# Swaps in a minibinder against a NifU N-terminal domain protein

The target is the NIF system FeS cluster assembly NifU N-terminal domain-containing protein from Pseudomonadota.

Target sequence: MFSMGYSLEVQQRFHSPQRVGEFAAGTPGLVTGEAEDRTLNVWVRVQVQVVGTVIRSVRYRVFGCPHMLAAAGWVAEALQGRESHTMRELDVHEMREILDAPVEKLGKLLVLEDALQACWQAHFVSAQAQKGS

Starting binder sequence: QDPLDRFFTPERVRDGVLEYLTEVVGTDLAARPPTPEERAEFRRALEIFERATVKIYEEQGLPDPEAVRRIVRAVRAELLP

Predicted starting complex, target first:
């Protein structure tokens, strides 16, 4: 009998990933966050399209294990339609619980959180520049 | 150069394949030859992983998703001759 060692949530997202890719250059309201860890063998880029204060759409590209691809897909789904400040509020313990990921994966999930924080910082800077203009 | 293209190397893909097999089977593949039952499990796991990974790389628009297929098949041939 084949055993995957992954939760159903991870297996489903790994086999049928949604929202992968990137937005076209020049897409209005776009912010991009990227992070990597060479030792953990993870690279993540997340792009978030924000209209006003609402996240309209999210896309991502990932190099990493099945947990990382599933985490990015879940994050992209969870952020869509939410207030833009949600980008800084998703935490790794919630991700781990949803995915039923072993604690050893927390370091990899922190790389995804770093990419989201970068998205938030880019959004915050852009929002401040609009206020001052 | 896109950072993903720079990060995406055969060595990293191979390490990911080996990590996947260890997590699925729960056995250190380098420690000893697999049993016949383990070989069947490894074969099924690698077929699933190959299809899913190639599909994911194609969907992400990576320049050479067939490199992933080649690496997975090379690992299979090495471990399951």
């Amino acid at each position: 009998m084949f055993s995957m060692g992954y939760s159903l949530e991870v297996q489903q997202r790994f086999h049928s990933p949604q929202r992968v890719g990137e937005f076209a250059a020049g897409t209005p309201g776009l912010v991009t966050g990227e992070a990597e860890d060479r030792t953990l063998n993870v690279w993540v880029r997340v792009q978030v399209q924000v209209v006003g204060t609402v996240i309209r759409s999210v896309r991502y590209r990932v190099f990493g294990c099945p947990h990382m691809l599933a985490a990015a897909g879940w994050v992209a789904e969870a952020l869509q339609g939410r207030e833009s400040h949600t980008m800084r509020e998703l935490d790794v313990h919630e991700m781990r619980e949803i995915l039923d990921a072993p604690v050893e994966k927390l370091g990899k999930l922190l790389v995804l959180e770093d990419a989201l924080q970068a998205c938030w910082q880019a959004h915050f800077v852009s929002a401040q520049a609009q206020k001052g203009s | 150069q896109d950072p993903l293209d720079r990060f995406f190397t055969p060595e990293r893909v191979r390490d990911g394949v080996l990590e996947y097999l260890t997590e699925v089977v729960g056995t250190d593949l380098a420690a000893r030859p697999p049993t016949p039952e383990e070989r069947a499990e490894f074969r099924r796991a690698l077929e699933i992983f190959e299809r899913a990974t190639v599909k994911i790389y194609e969907e992400q628009g990576l320049p050479d998703p067939e490199a992933v297929r080649r690496i997975v098949r090379a690992v299979r041939a090495e471990l399951l001759p």

All structures and outcomes here are computed predictions, and none comes from a measured affinity.

1. The first trial makes the swap D2F in a binder loop, where D2 forms salt bridges with target R45 and R61 and lies near target E22. The design ranks far worse than its parent, the starting binder. It cannot be placed on the target with confidence, so its contacts are unknown. Removing the acidic partner of those arginines is a plausible cause.

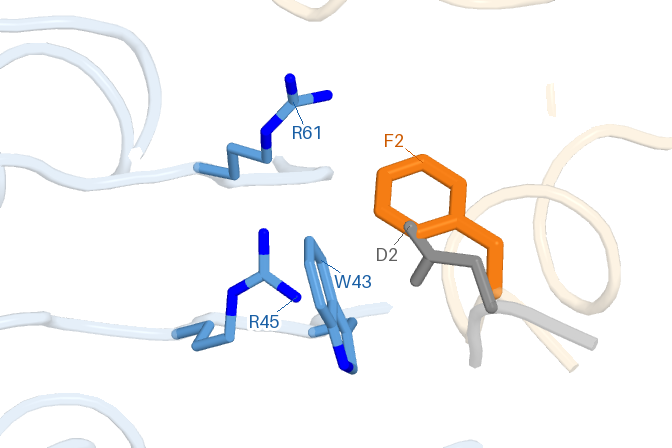
D2F beside target W43, R45 and R61, with the old side chain gray, the new one orange and target residues blue. In every panel, a dashed line is a polar contact in that particular model; the description keeps to bonds found in a majority of the models.

2. D15A+E23D alters binder helix 2, where D15 only grazes target N41, while E23 packs against and hydrogen-bonds to target Y6 and pairs with target K105. The modelled interface improves, and this design becomes the parent. D23 keeps the same interactions, A15 remains peripheral, and binder L4 gains contact with target R61. These similar contacts do not reveal which swap matters.

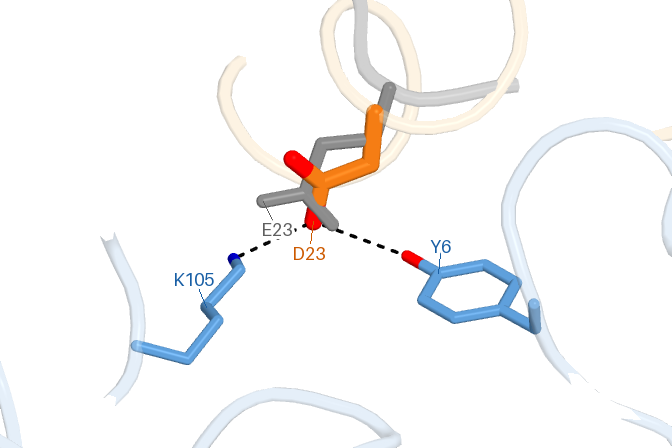
E23D with target Y6 and K105.

3. D23E+R44E returns glutamate to the position facing target Y6 and K105, and reverses a helix 3 charge that has no lasting target contact. The ranking is essentially unchanged, so the parent stays. E23 retains the hydrogen bond and salt bridge, and E44 finds no partner. Either acid seems acceptable at position 23, although the swaps could offset each other.

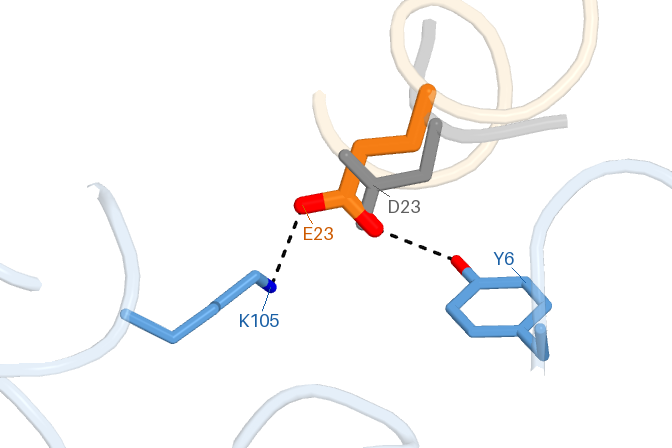
D23E with target Y6 and K105.

4. In F7E+R44A, the contacting residue is F7 of binder helix 1, which lies against target E36, R38, N41, V42, W43 and F63. The pair is predicted to impair binding severely. E7 forms a salt bridge with R38, but packs only against W43 and brings its charge near E36. Since position 44 has no steady contact in either form, lost aromatic packing is the likelier cause.

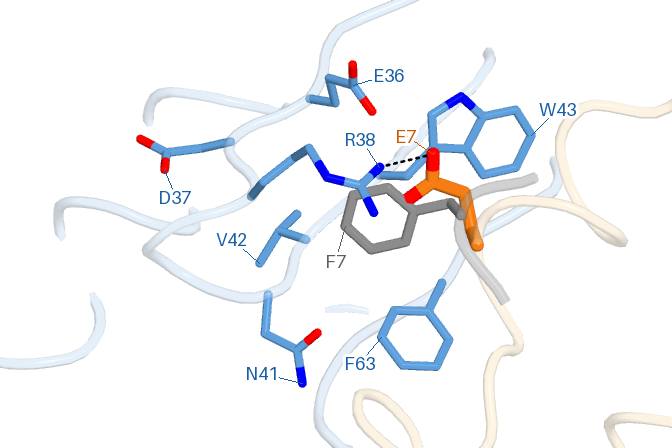
F7E among target E36, D37, R38, N41, V42, W43 and F63.

5. I56D replaces a helix 3 isoleucine that rests on target F14, P17 and L69. The modelled interface deteriorates. D56 only brushes target P17, V20 and L69, and new contacts from binder E41 and F42 to target M4 do not compensate. A short, charged side chain probably suits this nonpolar patch poorly, because shedding its water earns it no partner.

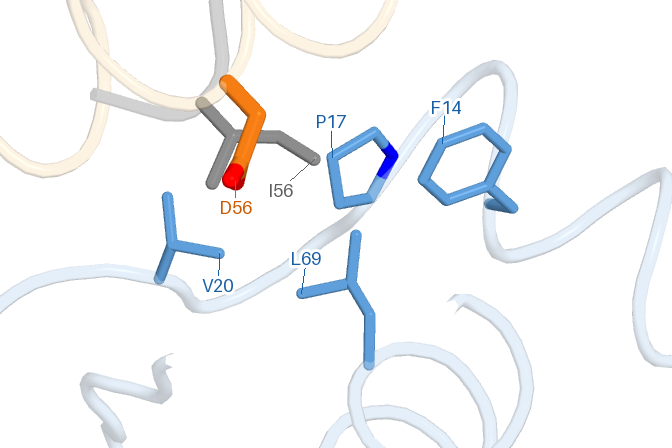
I56D with target F14, P17, V20 and L69.

6. Further along helix 3, E59L changes a glutamate that skims target P17, V20 and G21. This trial ranks about level with the parent and is not carried forward. L59 settles against V20, while binder R6 pairs with target E36 but also approaches the like charge of target R38. The added nonpolar contact brings no evident net gain here.

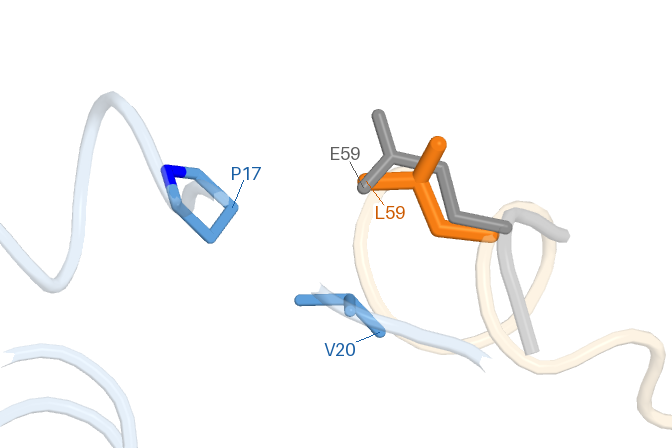
E59L beside target P17 and V20.

7. F8W+R12M changes two binder residues that touch target F63. F8 is in a loop, and R12, in helix 2, also packs against target N41, hydrogen-bonds to it through the backbone and sits near target R38. Together the swaps are expected to hurt. M12 keeps the N41 interactions, but W8 has no stable contact and neither packs against F63. Uncovering that ring may be the cost, though neither swap can be singled out.

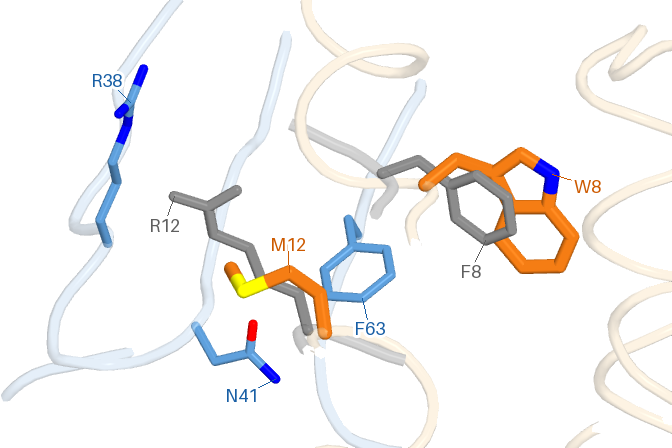
F8W+R12M with target R38, N41 and F63.

8. D23Q+Y57F neutralizes the aspartate engaging target Y6 and K105, and removes the hydroxyl from a helix 3 tyrosine that touches target F63. The result ranks worse. Q23 still lies against Y6 and makes a backbone hydrogen bond with target G5, but loses the Y6 hydrogen bond and K105 salt bridge. F57 leaves F63, and binder D2 loses its pairing with target R61. Any of these losses could contribute.

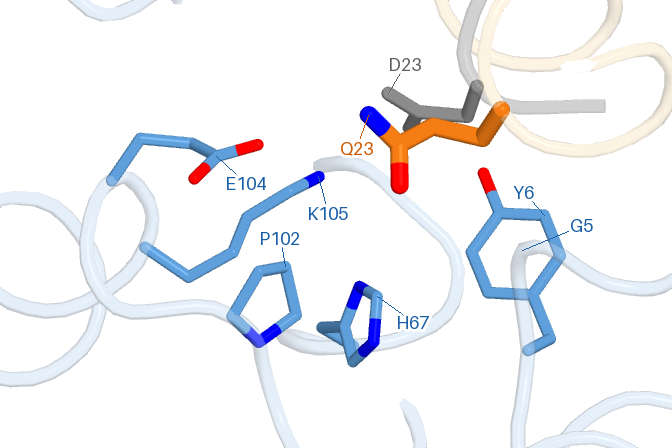
D23Q with target G5, Y6, H67, P102, E104 and K105.

9. D23M+Q60R changes the same aspartate along with Q60 of helix 3, which packs against target V20 and R61 and makes backbone-mediated hydrogen bonds with target R61 and V62. The modelled interface deteriorates sharply, and no reliable bound arrangement emerges. Methionine cannot form a salt bridge, and arginine might be repelled by target R61, but both explanations are conjecture.

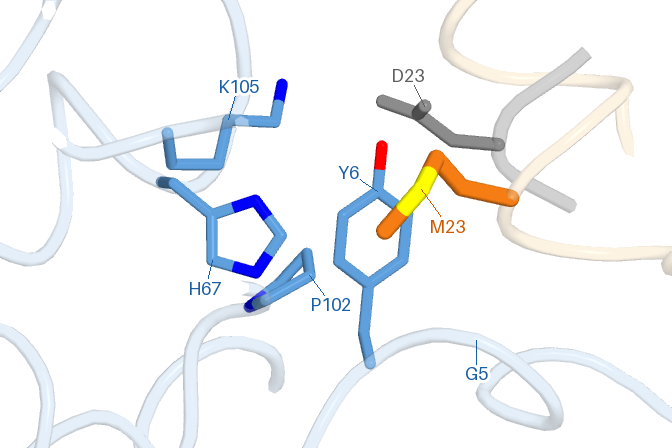
D23M with target G5, Y6, H67, P102 and K105.

10. D2E+R12Y lengthens the acid paired with target R61 and replaces the arginine lying against target N41 and F63. The combination is predicted to impair binding. E2 pairs with target R45 instead and nears the like charge of target E22. Y12 keeps the backbone bond to N41 and packs against target R38 and F63. Binder L4 and F49 lose contact with target R61 and F14, respectively. Disengagement from R61 may matter, but neither swap is isolated.

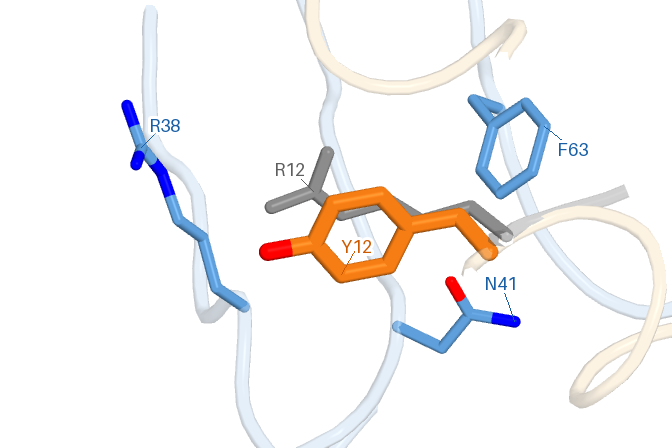
R12Y with target R38, N41 and F63.

11. D23S alone puts serine in place of the aspartate that hydrogen-bonds to target Y6 and pairs with target K105. It ranks worse than the parent. S23 still touches Y6 but makes neither polar interaction, suggesting that this position needs the charge and reach of a carboxylate.

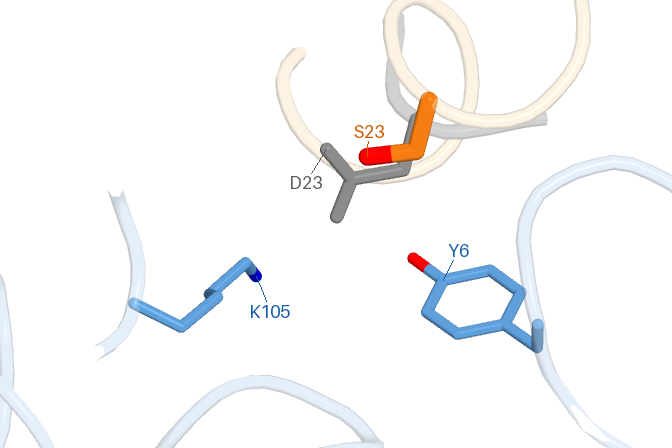
D23S with target Y6 and K105.

12. F7W+V25T enlarges the ring lying on target E36, R38, N41, V42, W43 and F63, and changes a helix 2 valine with no regular target contact. The swaps are expected to help, and both enter the parent. W7 touches the same residues and T25 stays unengaged, while binder Y20, F49 and I56 lose contact with target P66, F14 and P17, respectively. The broader indole may cover its patch more fully, though a contribution from T25 cannot be excluded.

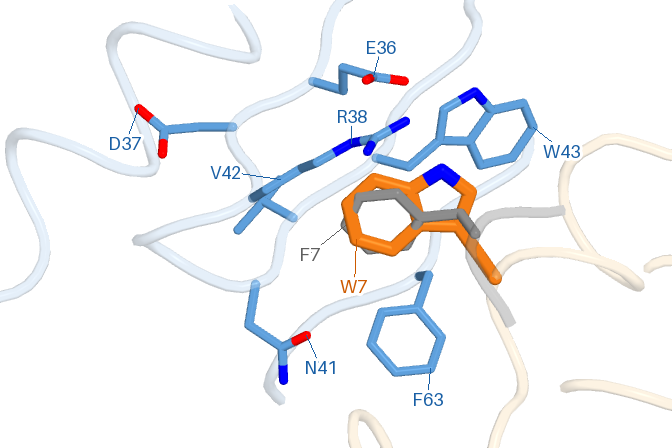
F7W among target E36, D37, R38, N41, V42, W43 and F63.

13. E59L is tried on this parent, in which the glutamate only grazes target P17 and V20. The swap is predicted to improve binding and is kept. L59 packs against V20, plausibly a better match for that nonpolar side chain. The same contact brings no gain in trial 6, so the benefit seems to depend on the rest of the binder in a way the contacts do not settle.

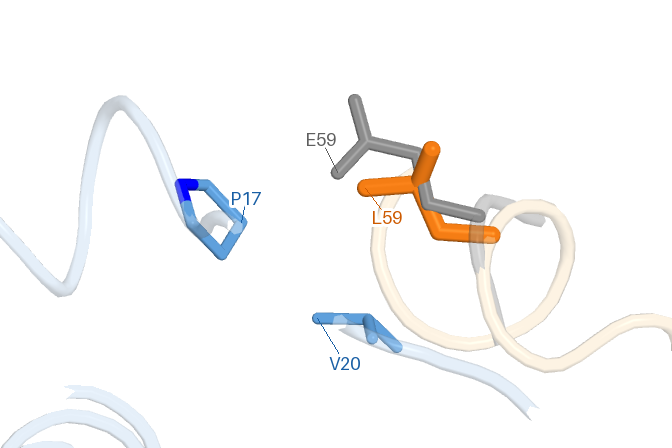
E59L beside target P17 and V20.

14. R12M+L59Y replaces the arginine touching target N41 and F63 and the leucine resting on target V20. The design ranks worse. M12 preserves the N41 backbone bond and F63 contact, and adds packing against target R38. Y59 meets target P17 instead of V20, and binder K55 loses its hydrogen bond to the backbone of target H15. The helix 3 losses could explain the result, but R12M may share responsibility.

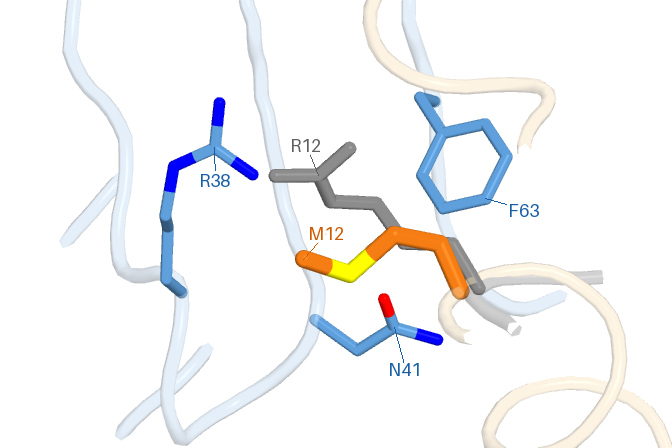
R12M with target R38, N41 and F63.

15. E19K reverses the charge of a helix 2 glutamate that forms salt bridges with target K105 and K108. This swap is expected to hurt greatly. K19 makes no lasting contact, and the hydrogen bonds from binder R12 to target N41 and from binder K55 to target H15 also disappear. Turning attraction into repulsion at these lysines probably unsettles the wider interface.

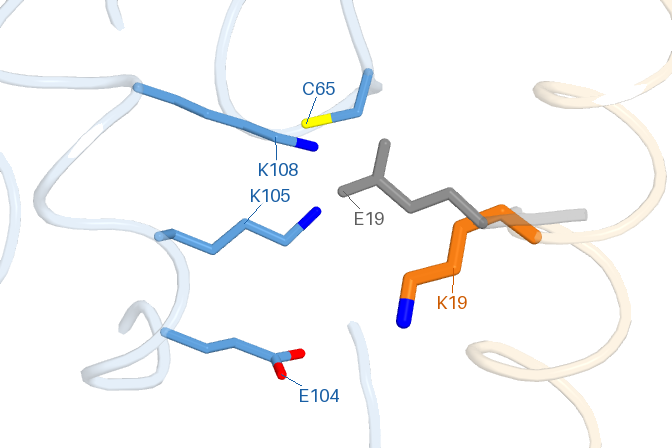
E19K with target C65, E104, K105 and K108.

16. Y20L+Q60V changes a helix 2 tyrosine lying against target Y6 and the glutamine engaging target V20, R61 and V62. The modelled interface deteriorates markedly. L20 keeps Y6 and adds target P66, whereas V60 retains only the backbone bond to R61. Binder K55 and L59 also lose their hold on target H15 and V20. The contacts point toward Q60V, since valine lacks glutamine's reach and amide, but the trial does not separate the swaps.

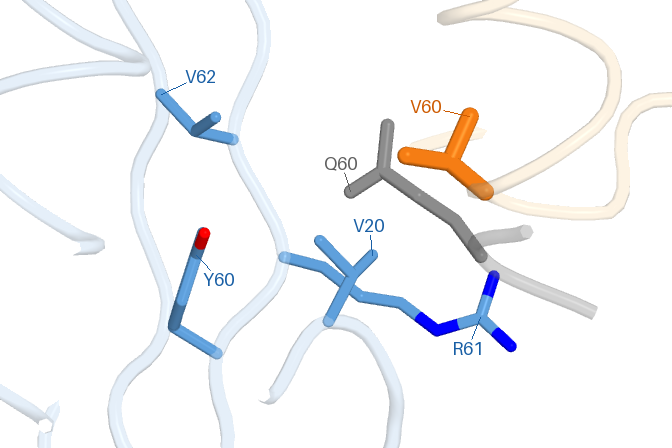
Q60V with target V20, Y60, R61 and V62.

The best design is that of trial 13, carrying F7W+D15A+E23D+V25T+E59L. It ranks far better than the starting binder, and its interface is predicted with confidence.

Final binder sequence: QDPLDRWFTPERVRAGVLEYLTDVTGTDLAARPPTPEERAEFRRALEIFERATVKIYELQGLPDPEAVRRIVRAVRAELLP

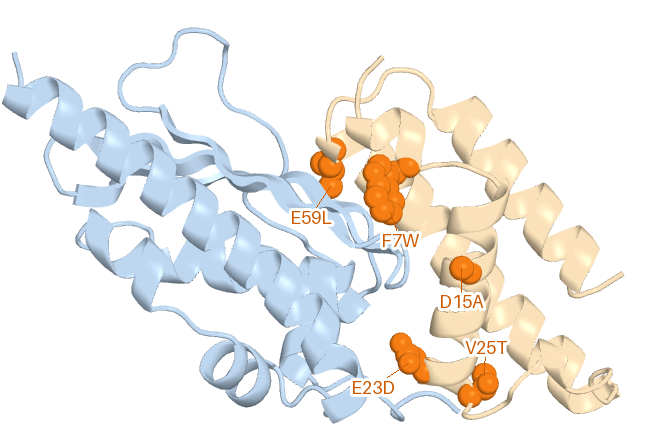
The final complex, with the target pale blue, the binder pale orange and side chains that differ from the start as orange spheres.

Against this target, the predictions favor acids facing its basic residues: binder D2 at target R61, binder E19 at target K105 and K108, and aspartate or glutamate at binder position 23 beside target Y6 and K105. They also favor a large aromatic at binder position 7 over the patch around target W43 and F63, and a nonpolar residue such as isoleucine at position 56 against target F14 and L69. Leucine at position 59, against target V20, is favored in the design that already carries F7W+V25T.

The predictions disfavor removing or reversing those acidic charges and putting acids at positions 7 or 56. They also support keeping binder F8 and R12 against target F63, and binder Q60 hydrogen-bonded to the backbone of target V62, although that evidence comes only from paired swaps.